Variants of a minibinder against YbaB

The target is the nucleoid-associated protein YbaB from Legionellaceae.

Target sequence: MKPSSGVVVNEDILKALGARTAKAVRVKSAQMEAELASKIEDLEFLVKEGFSTDRLAKAKVDGNHQLLELSFDPSYADWDNQKRTCALMVEAVNDAIYKIDLAIEQEISSIKYKYFSQVIEESDKDN

Starting binder sequence: SEEEERRERIERLEPILEAALILLNPKLKKIKVRLREPRGAKESEEDAEEKEREYEKELLRDIYKKLEEKRKLAESEKEREIIEELMKLVAQQ

The predicted pose of the binder on its target:
Amino acid sequence: MKPSSGVVVNEDILKALGARTAKAVRVKSAQMEAELASKIEDLEFLVKEGFSTDRLAKAKVDGNHQLLELSFDPSYADWDNQKRTCALMVEAVNDAIYKIDLAIEQEISSIKYKYFSQVIEESDKDN
Amino acid sequence: SEEEERRERIERLEPILEAALILLNPKLKKIKVRLREPRGAKESEEDAEEKEREYEKELLRDIYKKLEEKRKLAESEKEREIIEELMKLVAQQ
Repeated sequence: MKPSSGVVVNEDILKALGARTAKAVRVKSAQMEAELASKIEDLEFLVKEGFSTDRLAKAKVDGNHQLLELSFDPSYADWDNQKRTCALMVEAVNDAIYKIDLAIEQEISSIKYKYFSQVIEESDKDN
Repeated sequence: SEEEERRERIERLEPILEAALILLNPKLKKIKVRLREPRGAKESEEDAEEKEREYEKELLRDIYKKLEEKRKLAESEKEREIIEELMKLVAQQ
């Protein structure tokens, strides 16, 4: 399906929301876009550590899901058990990815809360 | 408290506001997908764009479902009409 002219159709939605609300949605969408786009540039500097359940394996992952480090506690001595050694590494990486995803979701939620609050403030002026 | 009331109000309005924002600014859809699914260093641009399209479809599906649930709970006829129009526009994406 070819996209229609979204600008014209979206303006009909804006009229239905009330004048101050429509203006706020338009202005805040642009501001939210800019702030979220800035977070994409910062993803490489977001780093989280993940651990296996027993904490013997450690991984570091950045916001672009790049694995930066994979290591074992110095006490780890079960290197002949390849299945266990690999399983611990998988656990640590998955834990780091989980923490990265959680941090990103928290940033998105914080930014959404900020701009939605501002739209609601303007919407209250229409009533 | 006032903060809790504001959070509850934002929660009630969230499907409507998110749909309106994404319809007015399609770049927001792409940015949200990019933040959740960062590109791997070795991915081709074509592979990354295909993944982004799949995640965009999933995002639109989720918005539509949230709007459906909100329509059932609409407190006024005007609210219901706005939700129904947003559902049409999201489905056309």

Nothing here is measured: all structures and effects on binding are a model's predictions.

The first variant changes binder Ile10 to Val, in helix 1, and wins on predicted affinity against the starting design. Isoleucine lies against target Tyr113, Phe116, Ser117 and Ile120. Valine, one carbon smaller, keeps all but Ser117, while binder Ile31 loses target Ile40. The smaller branched side chain may sit more comfortably in this largely hydrophobic patch. The variant becomes the incumbent, the best design so far and the base for further substitutions.

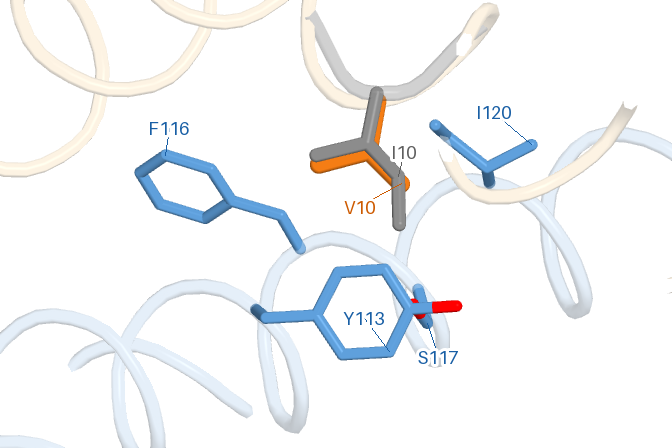
Binder Ile10 to Val beside target Tyr113, Phe116, Ser117 and Ile120, with the old side chain gray, the new one orange and target residues blue. Each close-up shows one of several predicted models, with close polar atoms joined by dashes; the text follows the consensus of the predictions, so the two can differ.

Computed against the incumbent, binder Val10 to Gly is strongly negative for binding. Valine touches target Tyr113, Phe116 and Ile120, but with glycine the model cannot place the binder reliably. Removing the side chain probably empties the patch and loosens the helix. Val10 stays.

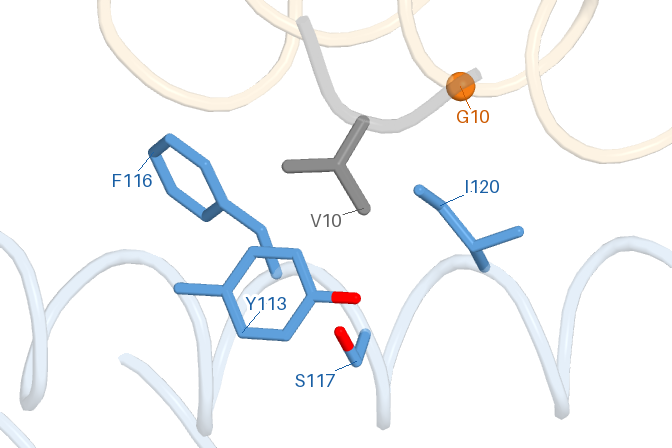
Binder Val10 to Gly, with target Tyr113, Phe116, Ser117 and Ile120.

For binder Leu35 to Ile, in helix 2, the predicted result is a loss in binding relative to the incumbent. Leucine nestles among target Leu36, Lys39, Ile40, Leu43 and Ile108. Isoleucine misses Leu43, and the salt bridge from binder Arg36 to target Glu105 also goes. The two side chains are the same size, so branching nearer the backbone seems a poorer fit. Leu35 is kept.

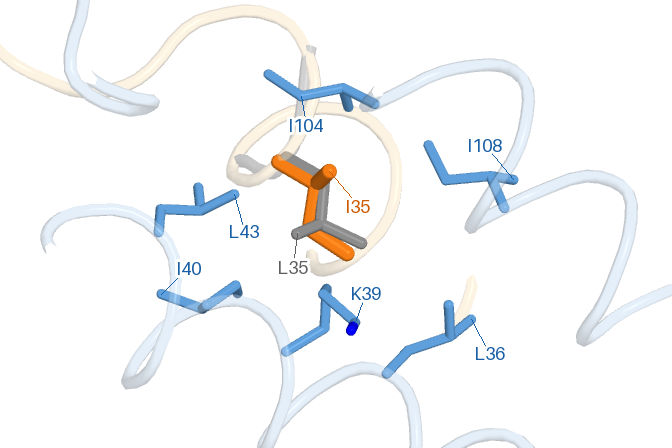
Binder Leu35 to Ile among target Leu36, Lys39, Ile40, Leu43, Ile104 and Ile108.

Against the incumbent, binder Leu35 to Met loses on predicted affinity. Methionine also gives up target Leu43 while holding leucine's other contacts. Being hydrophobic is apparently not enough here, and a flexible, unbranched chain may fill the site less snugly. The substitution is dropped.

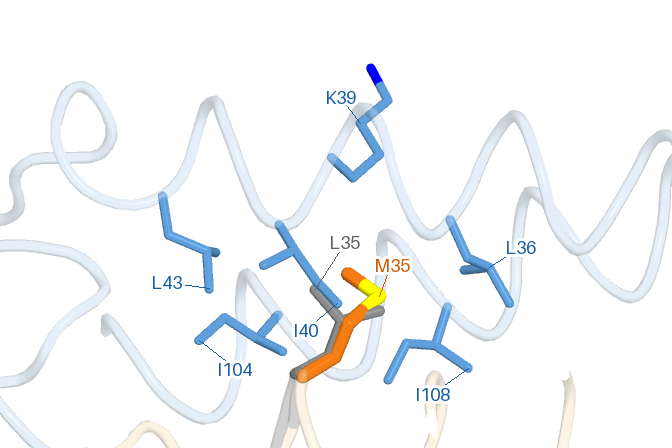
Binder Leu35 to Met among target Leu36, Lys39, Ile40, Leu43, Ile104 and Ile108.

Binder Arg34 to Asn, in helix 2, computes as negative for binding. Arginine rests against target Ile40, presumably through its long aliphatic stem, whereas the short, polar asparagine only grazes it. Its neighbors loosen too: binder Ile31, Leu35 and Arg36 lose target Ala37, Leu43 and Glu105, respectively. The incumbent keeps Arg34.

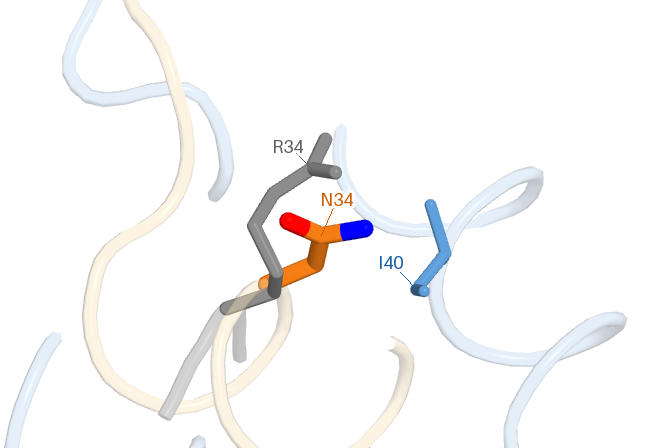
Binder Arg34 to Asn beside target Ile40.

With binder Leu13 to Met, in helix 1, modelled binding shows a gain over the incumbent. Both side chains touch only target Ile120, so the contacts do not explain the difference. Met13 is carried forward with Val10.

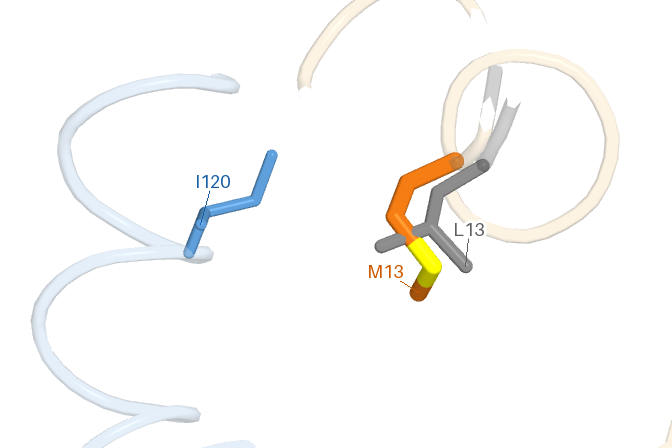
Binder Leu13 to Met beside target Ile120.

Binder Glu18 to Ile, in helix 1, loses heavily to the incumbent on predicted affinity. Glutamate forms a salt bridge with target Lys112 and leans on Phe116; the variant has no dependable bound arrangement. Isoleucine could in principle suit the aromatic ring, but offers nothing to the lysine's charge. Glu18 stays.

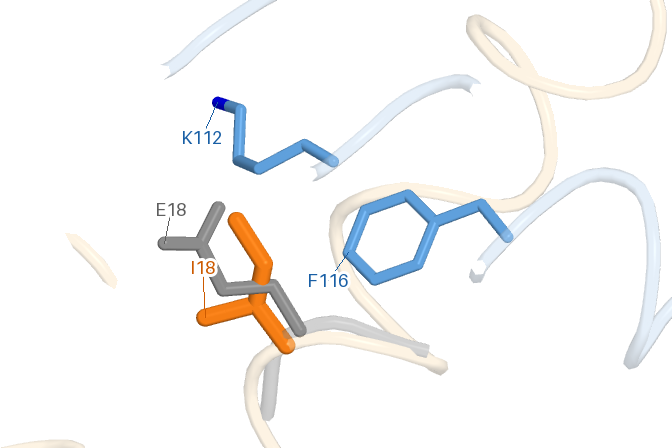
Binder Glu18 to Ile near target Lys112 and Phe116.

The computed outcome of binder Glu18 to Ala is also strongly negative for binding. Alanine cannot pair with target Lys112, and the binder's placement again becomes uncertain. Since a small, helix-friendly residue fails as a bulky one does, the missing carboxylate is the likely common cause. The incumbent stands.

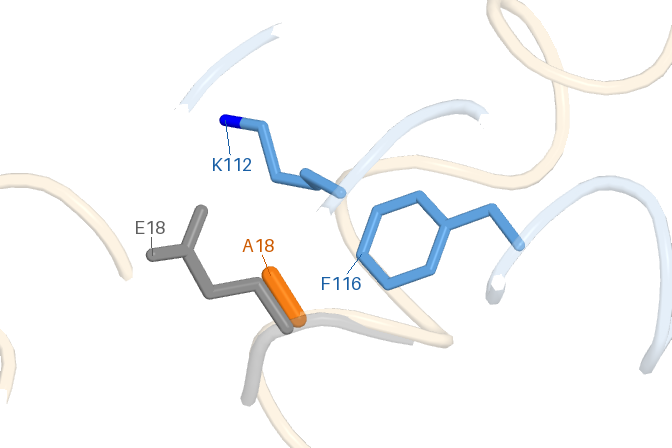
Binder Glu18 to Ala near target Lys112 and Phe116.

For binder Ile31 to Arg, in helix 2, predicted binding falls below the incumbent's. Isoleucine lies across target Glu33, Leu36 and Ala37. Arginine forms a salt bridge with Glu33, keeps the others and reaches Ile40, but binder Asn25 loses its hydrogen bond to that same glutamate. The new pair may displace an existing interaction while adding the cost of partly burying a charge. Ile31 is retained.

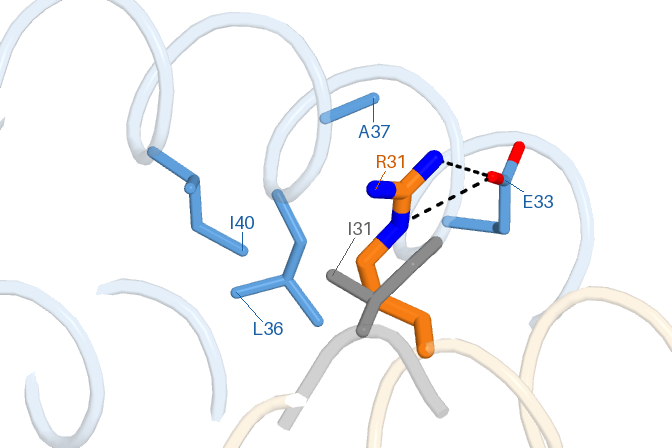
Binder Ile31 to Arg, with target Glu33, Leu36, Ala37 and Ile40.

Against the incumbent, binder Arg9 to Gly, in helix 1, loses by a wide margin on predicted affinity. Arginine both touches target Ile120 and pairs with Asp124; with glycine, no trustworthy complex emerges. Lost contacts and a more flexible helix could both contribute. Arg9 stays.

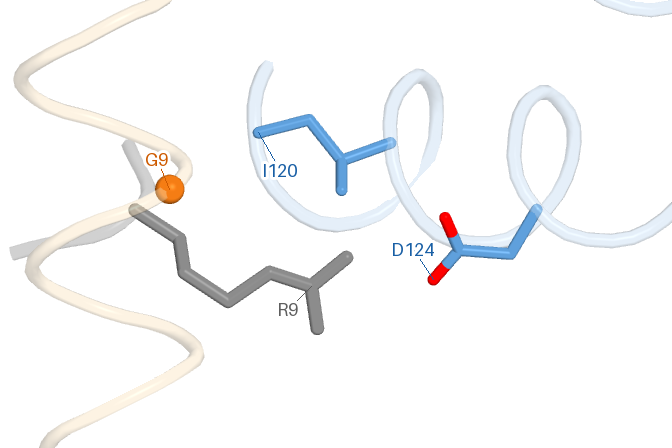
Binder Arg9 to Gly near target Ile120 and Asp124.

Computed together, binder Glu14 to Val, Leu35 to Phe and Glu85 to Arg are strongly negative for binding. In the incumbent, Glu14 pairs with target Lys112 and touches Phe116, binder Leu35 fills its hydrophobic site, and Glu85 in helix 4 has no consistent partner. The variant cannot be placed with confidence. A lost salt bridge or an oversized ring could be responsible, but the effects cannot be separated. None is kept.

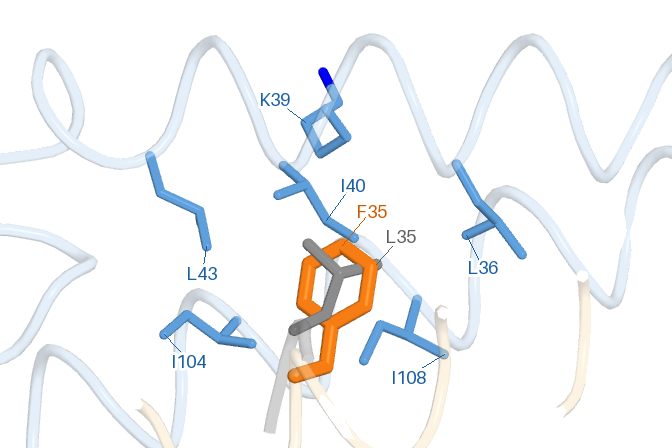
Binder Leu35 to Phe among target Leu36, Lys39, Ile40, Leu43, Ile104 and Ile108.

For binder Arg7 to Lys, Glu14 to Arg and Gln92 to Glu, the result is a large predicted loss in binding. Position 7 in helix 1 still meets target Tyr113, and position 92 in helix 4 has no lasting contact either way. Binder Arg14 keeps target Phe116 but loses the salt bridge to Lys112, and binder Arg34 and Leu35 shed contacts as well. Charge reversal near the lysine is the likeliest cause, though it is not isolated. The incumbent is unchanged.

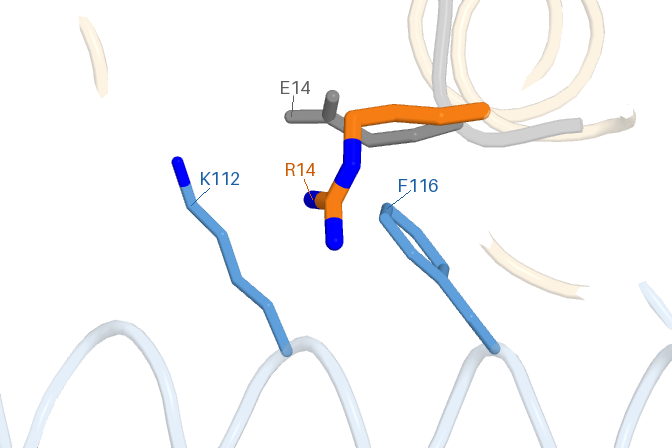
Binder Glu14 to Arg near target Lys112 and Phe116.

Binder Arg6 to Tyr, in helix 1, loses badly to the incumbent on predicted affinity. Arginine touches target Tyr113; tyrosine instead meets Ser117 and Ile120 and hydrogen-bonds to the Ser117 backbone. Farther away, binder Leu35, Arg36 and Pro38 lose target Lys39, Glu105 and Asn64, respectively. The ring may gain its local contacts by shifting the whole binder. Arg6 stays.

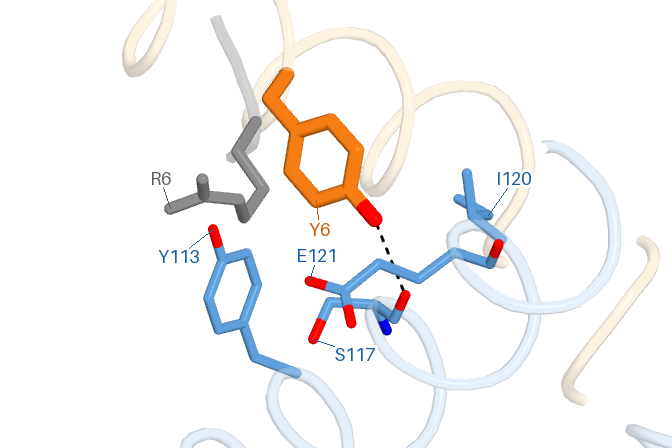
Binder Arg6 to Tyr, with target Tyr113, Ser117, Ile120 and Glu121.

Binder Glu3 to Lys, Leu21 to Phe and Leu35 to Tyr together compute as positive for binding. In helix 1, position 3 gives up its hydrogen bond to target Tyr113. Phe21 keeps leucine's contacts with target Val25, Ser29 and Phe116 and adds Lys28, Met32, Tyr115 and Val119. Binder Tyr35 trades target Lys39 for Ile104 and hydrogen-bonds to the backbone of Leu36 and Ile40, while binder Leu28, Ile31 and Arg36 lose contacts. The broader packing at position 21 is a plausible source of the gain, but this variant alone cannot assign credit. All three substitutions enter the incumbent.

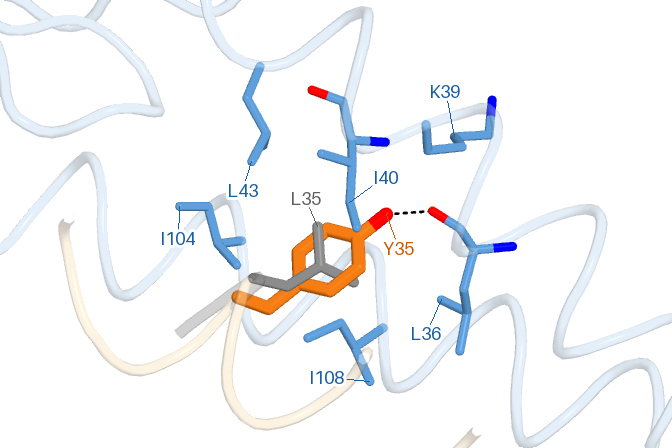
Binder Leu35 to Tyr among target Leu36, Lys39, Ile40, Leu43, Ile104 and Ile108.

Returning binder Met13 to Leu gives parity with the incumbent in predicted binding. Either residue touches target Ile120. Methionine's earlier advantage does not reappear, so it may depend on the surrounding sequence. Met13 remains.

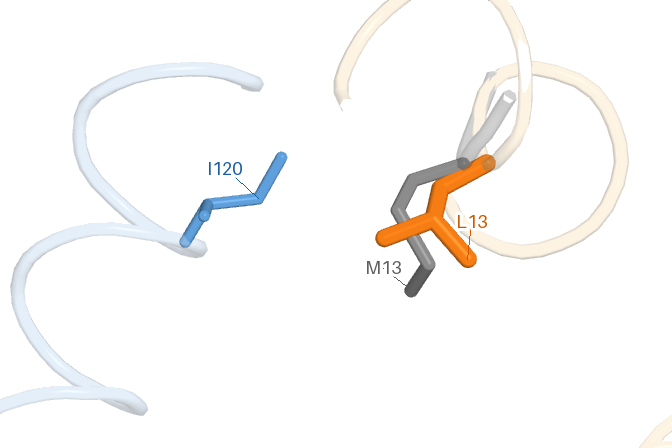
Binder Met13 to Leu beside target Ile120.

Against the incumbent, binder Phe21 to His, Lys27 to Tyr and Ile31 to Trp lose heavily on predicted affinity. Beforehand, Phe21 spans its broad patch, Lys27 in helix 2 touches target Glu33, and binder Ile31 meets target Glu33 and Leu36. Afterward, the model finds no convincing complex. Histidine may be too polar for its site, or the larger rings may crowd helix 2 against the target. All three are discarded.

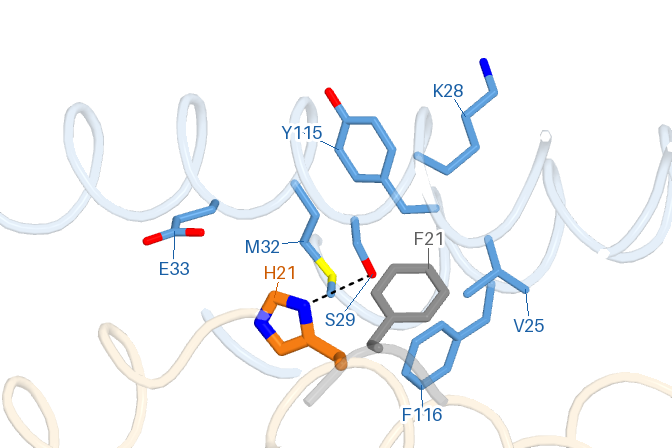
Binder Phe21 to His, with target Val25, Lys28, Ser29, Met32, Glu33, Tyr115 and Phe116.

The computed effect of binder Arg6 to Leu, Arg7 to Trp and Ile16 to Leu, all in helix 1, is flat for binding. Leu6 settles against target Ser117, where arginine only brushes Ser117 and Tyr113. Binder Trp7 keeps the contact with target Tyr113, and position 16 loses a faint touch on target Leu17. Extra hydrophobic surface here seems to bring little, although opposing effects could cancel. The incumbent stands.

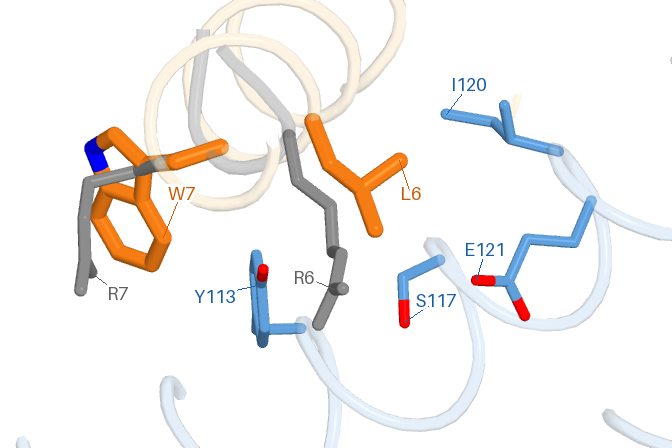
Binder Arg6 to Leu and Arg7 to Trp, with target Tyr113, Ser117, Ile120 and Glu121.

For binder Tyr35 to Leu, the predicted result is a gain in binding over the incumbent. Leucine gives up the backbone hydrogen bonds and target Ile104 but recovers Lys39. Binder Leu28, Ile31 and Arg36 again touch target Ser29, Ala37 and Glu105, respectively, suggesting that the smaller residue lets helix 2 seat better. Leu35 is carried forward. The earlier joint gain therefore appears to come from Lys3, Phe21 or both, in spite of the tyrosine.

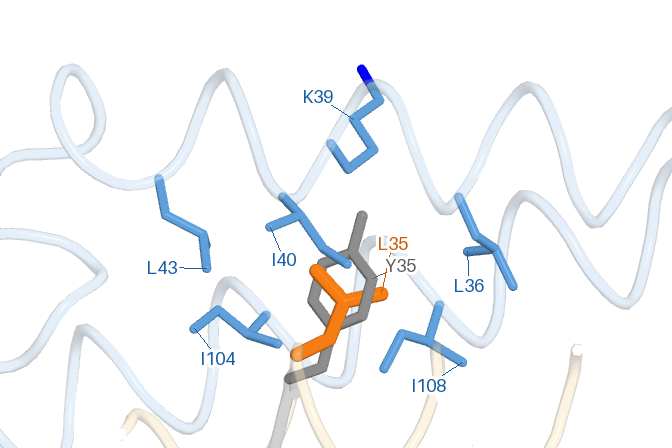
Binder Tyr35 to Leu among target Leu36, Lys39, Ile40, Leu43, Ile104 and Ile108.

Binder Phe21 to Met loses to the incumbent on predicted affinity. Methionine holds target Lys28, Ser29, Met32 and Phe116 but releases Val25, Tyr115 and Val119, and binder Leu23 and Leu35 also lose contacts. This single substitution supports the inference that a broad, flat ring bridges the two target helices better than a slender chain. Phe21 stays.

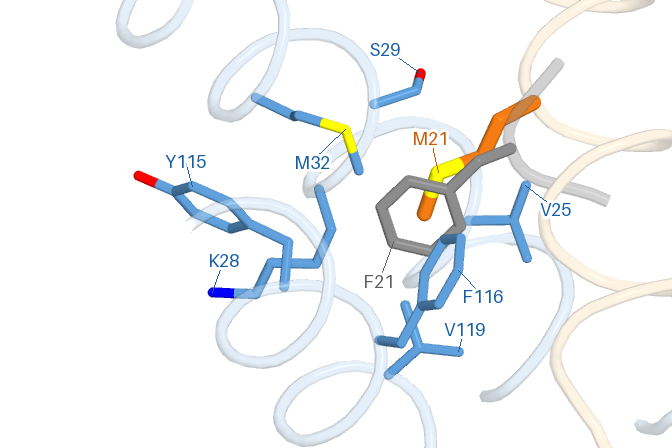
Binder Phe21 to Met, with target Val25, Lys28, Ser29, Met32, Tyr115, Phe116 and Val119.

The best design overall carries Glu3 to Lys, Ile10 to Val, Leu13 to Met and Leu21 to Phe. Its predicted binding is far better than the starting design's, and its interface is modelled with confidence.

Final binder sequence: SEKEERRERVERMEPILEAAFILLNPKLKKIKVRLREPRGAKESEEDAEEKEREYEKELLRDIYKKLEEKRKLAESEKEREIIEELMKLVAQQ

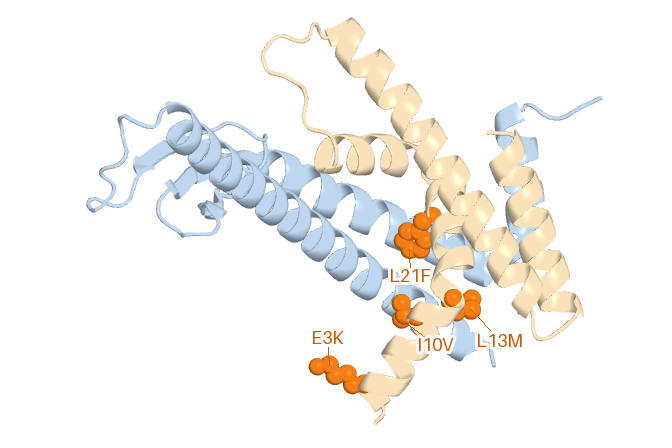
The final complex, with the target pale blue, the binder pale orange and side chains that differ from the start as orange spheres.

The predictions favor a binder whose first two helices present closely fitted hydrophobic side chains. Binder position 10 prefers valine against target Tyr113, Phe116 and Ile120. Position 21 does best with phenylalanine, reaching from target Val25 and Met32 to Tyr115 and Val119. Position 35 prefers leucine to isoleucine, methionine or tyrosine among target Leu36, Ile40, Leu43 and Ile108. Isoleucine outranks arginine at position 31, while position 13 accepts methionine or leucine.

Around this core, the predictions favor keeping long charged side chains: binder Glu18, and probably Glu14, facing target Lys112; binder Arg9 facing target Asp124; and binder Arg34 lying over target Ile40. They disfavor glycine at positions 9 and 10, removal of the negative charge near target Lys112, and tyrosine at position 6. As binder Tyr6, Arg31 and Tyr35 suggest, a new hydrogen bond or salt bridge is a poor trade when it unsettles contacts elsewhere.